# Editing a minibinder against the zinc uptake protein ZnuC

Target, high-affinity zinc uptake system ATP-binding protein ZnuC: MEKVISLKDVSFGYDQNLVLENIHLDVFQGDYLGIVGPNGSAKSTLLKLMLGILKPQRGTIQIFGQDIEKFRDWGKIGYVAQKATSFNVGFPATVEEVVGGNLYTSIGLCRGIKRIHRDKIHKALEFVGMEDYCNRLIGNLSGGQQQKVFIARALVSSPQIIFLDEPTVGIDLKSQEEFYRLLEKLHKEMQITILMVSHDIGVITEKVTRVACMGDKRLITHQSCCNIPFSEVMAQFYGEKMKLMLHHHQH

Starting binder, 90 residues: SHRERVRQFYRIAMRVLSSAKGESGAYFLFSETMAEAAEEFDESEGERTEEEVLEDAEKEMEEDTPDDEELREEAKRLFERLREELRKLR

This is the structural model for those sequences.
């Protein structure tokens, strides 16, 4: 298995206060990794470090075998932000314009969308089941439909890794089920590496190939296909209080 | 109209951002910041100009990257390109 992301002894803090300490994480091609933890456990901070938005105070981060500070192939990375479903009603951008925003290049700087760009946009929309919505205004779509459009936007550049930040927040249960089926399709059919940050521990552990738990500034990685009791994993990271809460209902 | 100005603002911002894609991981932060700016511009219903919206967005991006001078310089160049492209529409 080829290692696509590597964090070694990574620490990071805002000002004087570390929020991440001695983080080790290896992500392999084809992983479907869920990063879970309570709100305020620095999950999004860890994701920003891997996206090169934040720089670690200690340790090293590599992407595709390169130091992240030297990495320049960011077109290989897709990102779906937590706020992807927040466009105002009637926002005047079309679905095609939103998806196409991830396609313009400096090479051959064209002011309009070329025919080949439209083909890529339409294929990405077809993949997410939104092919008939190309000319619709993004602001007139449901939250679940907007989510699919933002996945299409992330896909249109043909990424090898997709990062998702709390992607099911703000959409209904039916749309969440459709979203997870779409992620399964991405992972298995296109063999895209997926990293997903979520606080929804139960659903994540059922869908992913690996789980990483955040707590007390630390990260522990577990293989979700193993028979390790989930309550035991959570107790190791979150202590007895979290273990007691999870014993109420384990599904 | 205001809605057409918002549409043009969004299109120009995304085009400028895409031309920078592949050179910096900060593209994702810029993309988020510009999407938020376009939403704020839309919500202003004509009470704010593109320049006022860009000033706020630039300050917000600087606040999000306080210890990264290279990223701040990239952001400044990005906002300058945005201002240049928006001026061509007037």
């Amino acid at each position: 298995m080829e290692k696509v992301i590597s964090l070694k002894d990574v620490s990071f803090g805002y000002d004087q206060n570390l929020v991440l300490e001695n983080i080790h994480l290896d992500v392999f091609q084809g992983d479907y990794l869920g990063i879970v933890g309570p709100n305020g456990s620095a999950k999004s901070t860890l994701l920003k470090l891997m996206l090169g938005i934040l720089k670690p105070q200690r340790g090293t981060i590599q992407i595709f075998g390169q130091d992240i500070e030297k990495f320049r192939d960011w077109g290989k990375i897709g990102y779906v932000a937590q706020k992807a479903t927040s466009f105002n009603v009637g926002f005047p951008a079309t679905v095609e314009e939103v998806v196409g925003g991830n396609l313009y290049t400096s090479i051959g700087l064209c002011r309009g969308i070329k025919r080949i760009h439209r083909d890529k946009i339409h294929k990405a929309l077809e993949f997410v089941g939104m092919e008939d919505y190309c000319n619709r205004l993004i602001g007139n779509l449901s939250g679940g439909q907007q989510q699919k459009v933002f996945i299409a936007r992330a896909l249109v550049s043909s990424p090898q890794i997709i990062f998702l930040d709390e992607p099911t927040v703000g959409i209904d249960l039916k749309s969440q089920e459709e979203f997870y089926r779409l992620l399964e399709k991405l992972h298995k059919e296109m063999q895209i590496t997926i990293l997903m940050v979520s606080h929804d521990i139960g659903v994540i552990t059922e869908k992913v190939t690996r789980v990483a738990c955040m707590g007390d500034k630390r990260l522990i990685t577990h293989q979700s296909c193993c028979n390790i009791p989930f309550s035991e994993v959570m107790a190791q990271f979150y202590g007895e209080k979290m273990k007691l809460m999870l014993h109420h209902h384990q599904h | 109209s205001h809605r057409e100005r918002v549409r043009q603002f969004y299109r120009i911002a995304m085009r400028v951002l895409s031309s920078a894609k592949g050179e910096s991981g900060a593209y994702f932060l810029f993309s988020e910041t510009m999407a938020e700016a376009a939403e704020e511009f839309d919500e202003s219903e004509g009470e704010r100009t593109e320049e006022e919206v860009l000033e706020d967005a630039e300050k917000e991006m600087e606040e999000d990257t306080p210890d990264d001078e290279e990223l701040r310089e990239e952001a400044k160049r990005l906002f300058e390109r945005l201002r240049e492209e928006l001026r061509k529409l007037r």

In the starting complex, binder helices 1 and 2 met the target's F87–A93 loop, the helical stretch E97–Y104, and a hydrophobic patch of L51, W74, I77 and Y79. All structures and outcomes below were computed, not measured. Each design was made from, and compared with, the best so far, called the incumbent. Residues belong to the binder unless assigned to the target.

## 1. A35E+D42Y

The binder bearing A35E+D42Y was predicted to outperform the starting design. Both edits lay in helix 2. A35 had no stable contact, whereas E35 formed a salt bridge with target R153. D42 had hydrogen-bonded to target N88 and rested against F91. Y42 lay along target N88, G90, F91 and P92 and hydrogen-bonded to the backbone of V89 and G90.

Tyrosine plausibly suits this loop because its ring covers nonpolar surface while its hydroxyl can pair with exposed backbone. Neither edit was tested alone, and both were carried forward in the new incumbent.

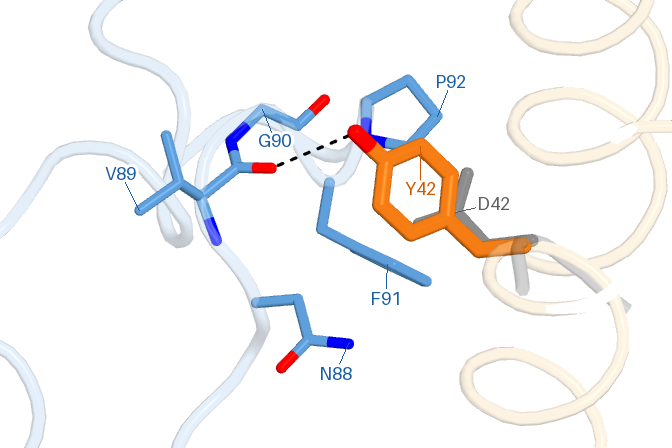
D42Y with target N88, V89, G90, F91 and P92; the old side chain is gray, the new one orange and the target's residues blue. Throughout, dashed lines are the polar contacts of just the one model drawn; some don't hold up in repeat predictions, and the text doesn't count them.

## 2. R3Y+R11Q

Against the incumbent, R3Y+R11Q was predicted to be about equivalent. In helix 1, Y3 settled against target P92, which R3 had only grazed. Q11 hydrogen-bonded to target E97, where R11 had packed. Elsewhere, M14 gained target Y104, but Y10 lost target V98 and F28 lost target W74, so gains and losses may have cancelled. The incumbent stood.

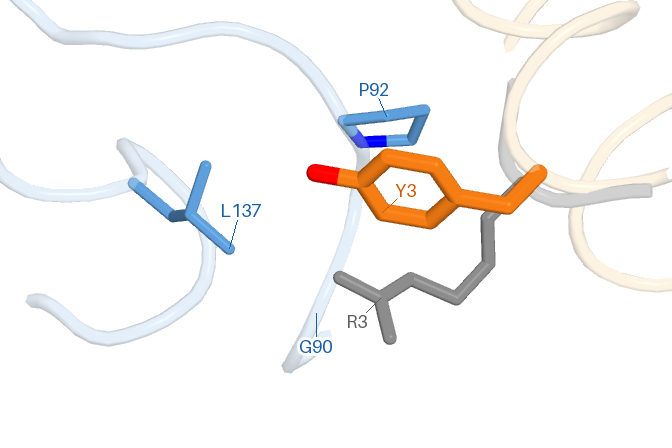
R3Y with target G90, P92 and L137.

## 3. S19L+F28V

The S19L+F28V variant looked, in the model, like a worse binder than the incumbent. In helix 2, F28 had covered target L51, W74, I77 and Y79, but V28 reached only Y79. L19 gave helix 1 a new contact with target L109, while E39 lost its hydrogen bonds to target N88. Valine was probably too small for the hydrophobic patch, although its effect was not isolated. Both edits were discarded.

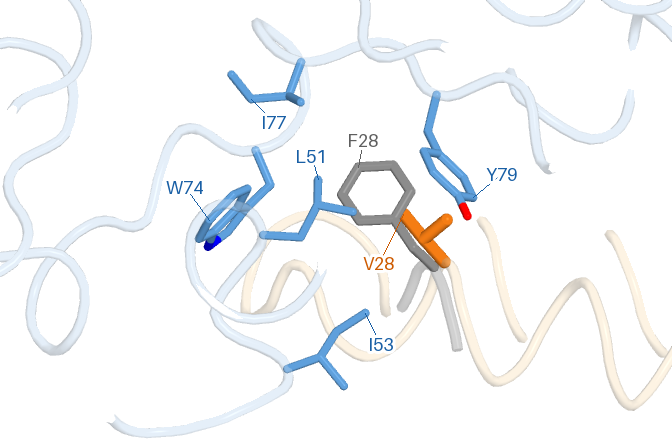
F28V with target L51, I53, W74, I77 and Y79.

## 4. Y27K+E39Q

The binder bearing Y27K+E39Q was predicted to perform like the incumbent. In helix 2, Y27 had hydrogen-bonded to target N102 and the G101 backbone, whereas K27 merely brushed target W74 and G75. Q39 kept the contact with target F87 and the bond to the N88 backbone, lost the other N88 bond, and added F91. Neither the tyrosine's bonds nor the charge at 39 appeared essential. The pair was not retained.

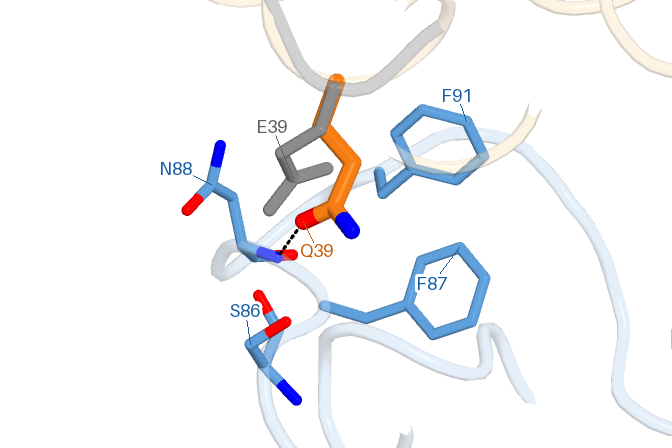
E39Q with target S86, F87, N88 and F91.

## 5. R15K+E43D

R15K+E43D was roughly level with the incumbent in predicted binding. Both edits conserved charge. In helix 1, R15 had skimmed target R111, and K15 rested on target L109. In helix 2, the shorter D43 preserved the hydrogen bond to target N88 but no longer packed against it. E70 lost a salt bridge to target K55 without evident cost. The incumbent remained.

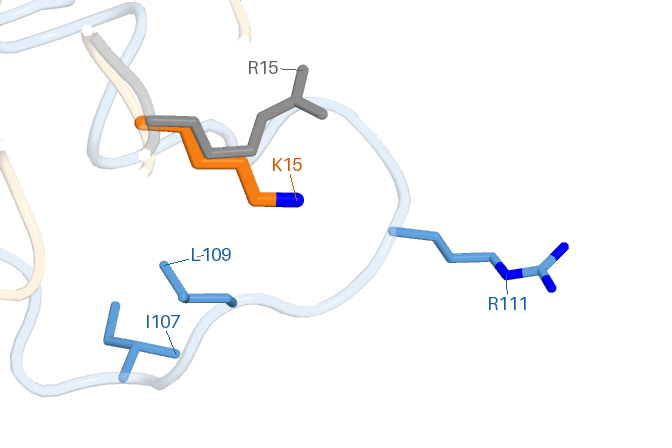
R15K with target I107, L109 and R111.

## 6. E23L+E32L

The modelled E23L+E32L variant looked neither better nor worse than the incumbent. In the loop after helix 1, E23 had grazed target R72 and W74; L23 lay against target K70 and R72, and neighboring S24 bonded to target F71. In helix 2, L32 packed on target Y79, giving up the glutamate's hydrogen bond to it and the contact with target A81. Salt bridges to target K55 also disappeared. This exchange of contacts was not adopted.

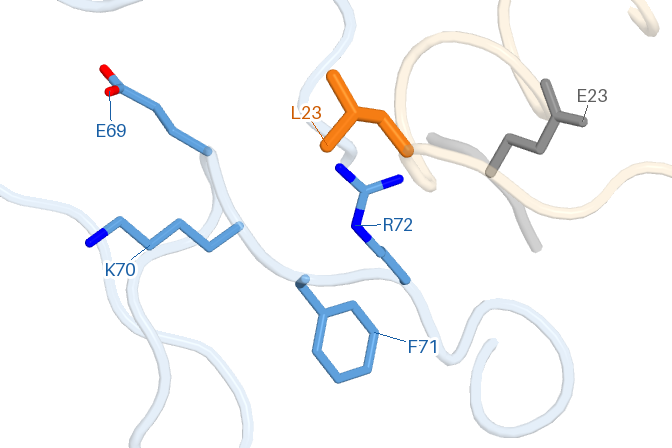
E23L with target E69, K70, F71 and R72.

## 7. R15K+V16E

The binder bearing R15K+V16E was expected to match the incumbent. This time K15 made no lasting contact in place of the slight one between R15 and target R111. Its helix 1 neighbor, position 16, stayed clear of the target as either valine or glutamate. The interface hardly changed, and the incumbent was kept.

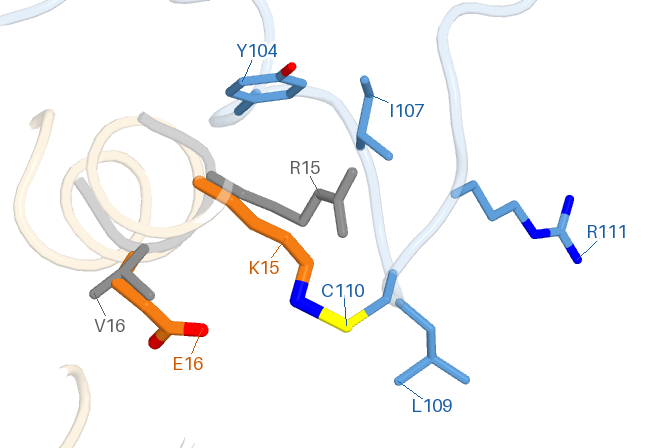
R15K+V16E with target Y104, I107, L109, C110 and R111.

## 8. R11L+P66R

Against the incumbent, R11L+P66R was predicted to bind more strongly. L11, in helix 1, packed against target E97 as R11 had. Loop residue P66 had brushed target L54, and R66 had no persistent partner. M14 gained contact with target Y104, while E70 lost its salt bridge to target K55.

These contacts did not explain the gain, since the M14 contact had also appeared in design 2. Leucine may cover the nonpolar stem of target E97 well, or removing proline may have relaxed the loop. Both edits were carried forward in the new incumbent.

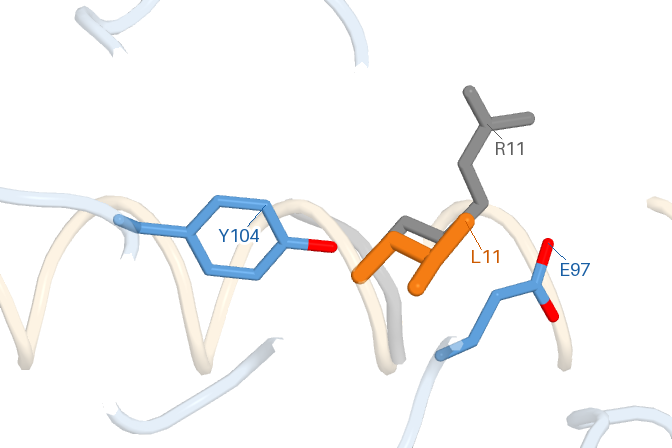
R11L with target E97 and Y104.

## 9. R3A+Y27K

The R3A+Y27K variant looked comparable to the incumbent in the prediction. A3 still met target P92, suggesting that the start of helix 1 needed no long side chain. Y27 by now only grazed target N102, and K27 was similarly marginal near target W74, G75 and N102. K21 lost its hydrogen bond to target N102. Neither edit was kept.

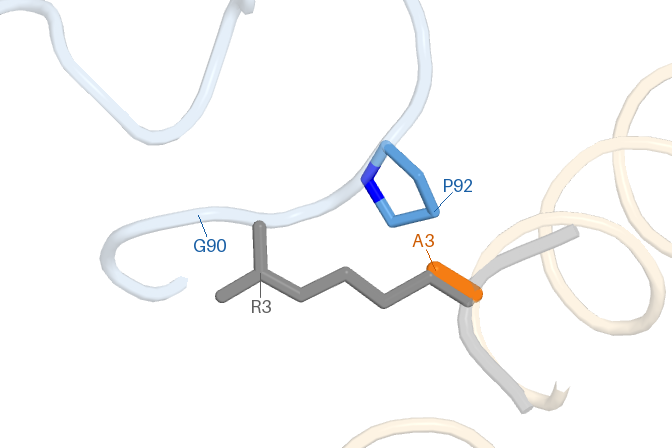
R3A with target G90 and P92.

## 10. M14Q+E47R

The binder bearing M14Q+E47R was predicted to do about as well as the incumbent. Q14 took over the methionine's contact between helix 1 and target Y104, perhaps because both side chains are unbranched near the backbone and similar in length. The charge reversal at loop position 47 involved no stable target contact before or after. The incumbent stood.

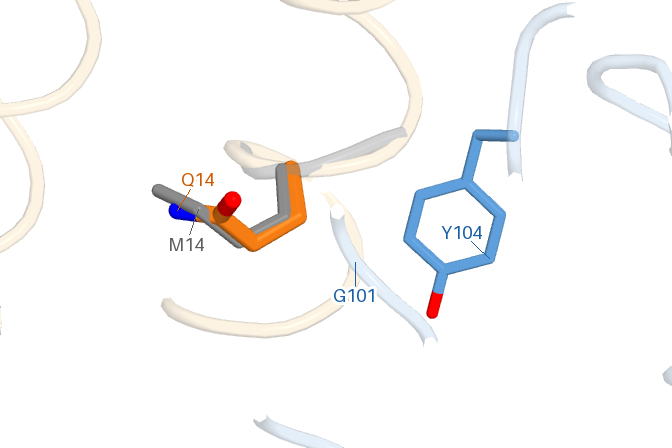
M14Q with target G101 and Y104.

## 11. M14Q+D64V

M14Q+D64V was again near the incumbent in predicted strength. Q14 retained target Y104 and also reached G101, reinforcing the view that a polar tip was acceptable here. Position 64, in helix 3, engaged the target as neither aspartate nor valine. The salt bridge from E70 to target K55 returned without evident benefit, and the design was set aside.

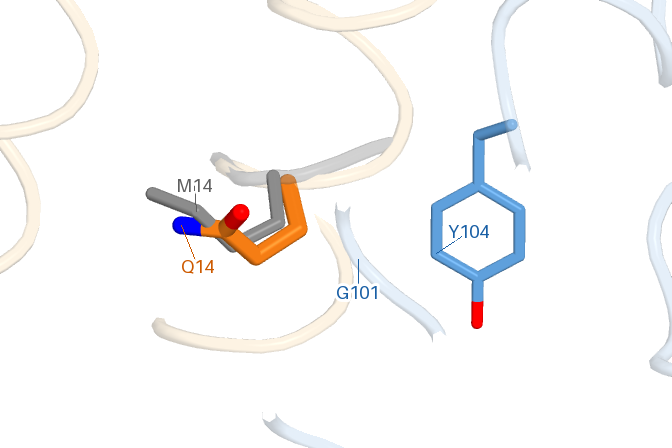
M14Q with target G101 and Y104.

## 12. M34L+E39L

In the model, the M34L+E39L variant looked no stronger or weaker than the incumbent. Position 34 of helix 2 remained out of contact. E39 had packed on target F87 and bonded to its backbone; L39 gave up that bond and lay against target F87 and F91. Added hydrophobic contact may have offset the lost polar one. The edits were not retained.

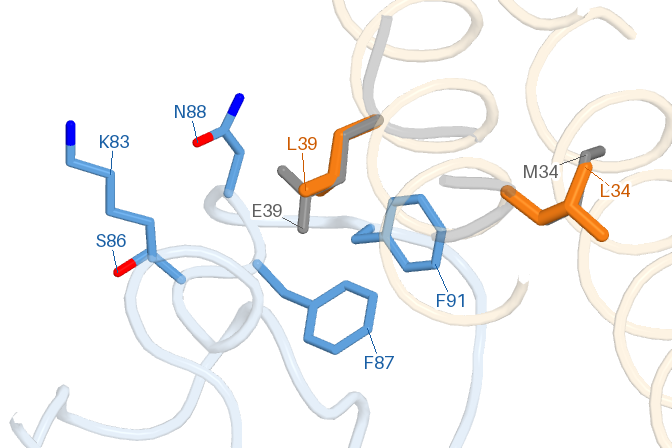
E39L and M34L with target K83, S86, F87, N88 and F91.

## 13. L71Y+R77E

The binder bearing L71Y+R77E was computed to perform on a par with the incumbent. In helix 4, L71 had skimmed target I53, whereas the longer Y71 hydrogen-bonded to the backbone of target G52 and leaned on K55. Position 77 had no steady partner with either charge. The new contacts brought no clear advantage, and the incumbent remained.

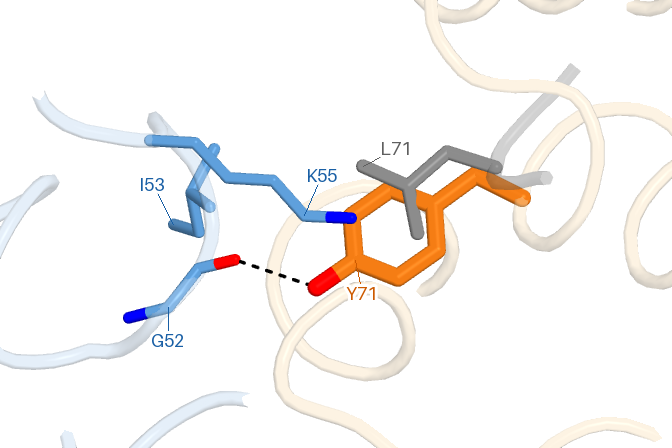
L71Y with target G52, I53 and K55.

## 14. Y27H+E39D

Against the incumbent, Y27H+E39D was predicted to be essentially equivalent. H27 traded a faint contact with target N102 for one with target W74. D39 lost the bond to the target F87 backbone, but hydrogen-bonded to N88 and nestled among F87, N88 and F91. This part of the loop seemed to accommodate a shorter acid too. The pair was not adopted.

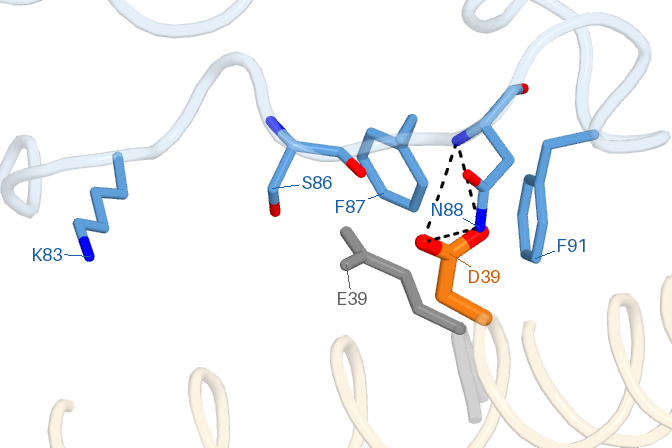
E39D with target K83, S86, F87, N88 and F91.

## 15. R15P+S24D

The modelled R15P+S24D variant looked like a much worse binder than the incumbent. Here R15 had packed on target Y104 and L109 and bonded to the L109 backbone. P15 kept none of this, and M14 also lost target Y104. Loop position 24 only grazed target W74 as either residue, while K21 gained contacts with target W74, G75 and I77.

Lost contacts alone seemed an insufficient explanation, because K15 had been tolerated without any in design 7. Proline lacks a backbone NH and probably distorted helix 1, although a contribution from S24D could not be excluded. Both edits were discarded.

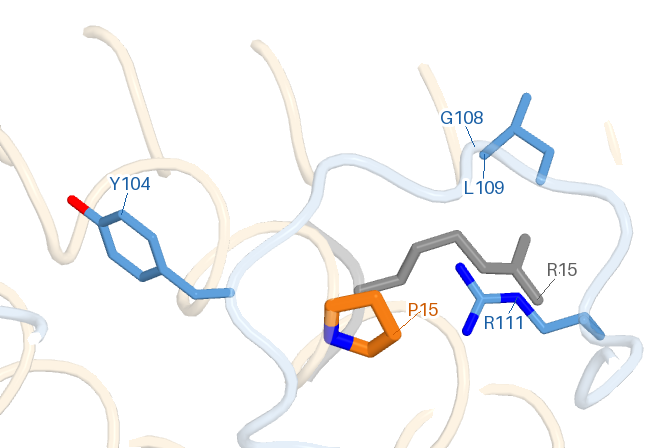
R15P with target Y104, G108, L109 and R111.

## 16. S19R+E39L

The binder bearing S19R+E39L was predicted to behave much like the incumbent. Position 19 stayed at the margin, brushing target T105 as serine and target Y104 as arginine. L39 again exchanged the backbone bond to target F87 for packing across F87 and F91. M14 lost target Y104 without a clear penalty. The incumbent was kept.

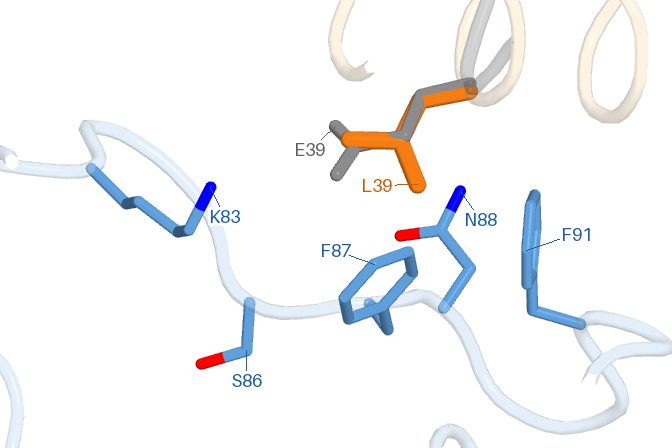
E39L with target K83, S86, F87, N88 and F91.

## 17. R3D+R66K

R3D+R66K was about even with the incumbent in predicted binding. D3 retained the contact with target P92 despite the reversed charge, as might be expected beside an uncharged ring. K66, like R66, had no stable target contact. Neither edit was carried forward.

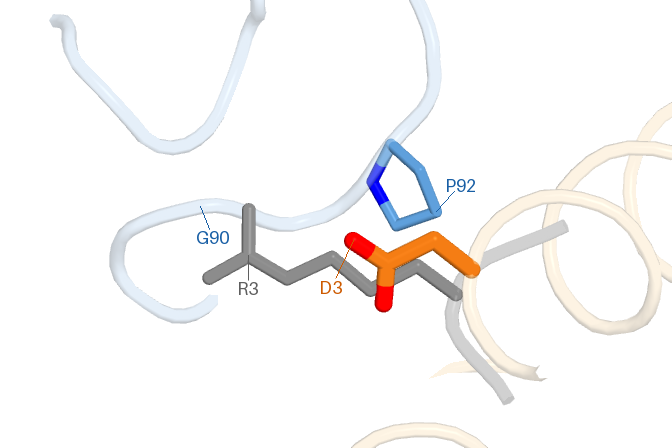
R3D with target G90 and P92.

## The best design and what the target favors

Design 8, carrying R11L+A35E+D42Y+P66R, was the best overall. It was predicted to bind far better than the starting design, with a confidently modelled interface.

Final sequence: SHRERVRQFYLIAMRVLSSAKGESGAYFLFSETMEEAAEEFYESEGERTEEEVLEDAEKEMEEDTRDDEELREEAKRLFERLREELRKLR

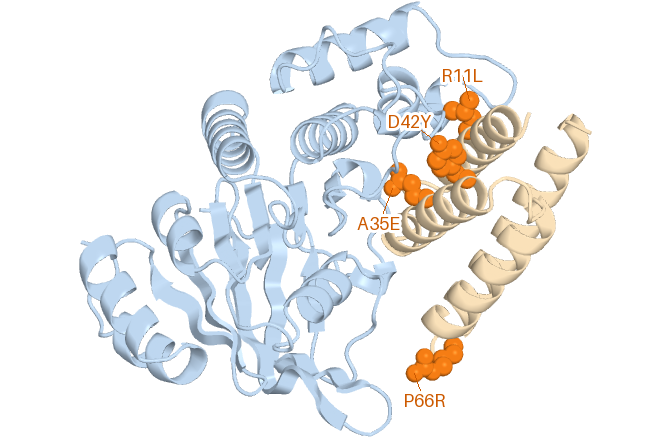
The final complex, with the target in pale blue, the binder in pale orange and side chains that differ from the start as orange spheres.

The predictions favor aromatic coverage of two target surfaces. On the F87–A93 loop, binder Y42 combined ring packing with backbone hydrogen bonds, alongside the unedited V6, Y10 and A38. On the target's L51, W74, I77 and Y79 patch, the large ring of binder F28 appeared preferable to a small side chain.

The favored design also placed an acid at 35 opposite target R153, leucine at 11 against target E97, and a residue other than proline at 66. Each arrived in a pair of edits, so its individual value remained uncertain. Unedited S18 and K21 supplied hydrogen bonds to target G101, N102 and S157.

Positions 3, 14 and 27 tolerated the replacements tried, and 39 accepted acidic, amide or hydrophobic side chains. Extra contacts around target K55 and K70–R72 offered no clear predicted gain. The changes to avoid, each inferred from a paired edit, are shrinking F28 and placing proline within helix 1.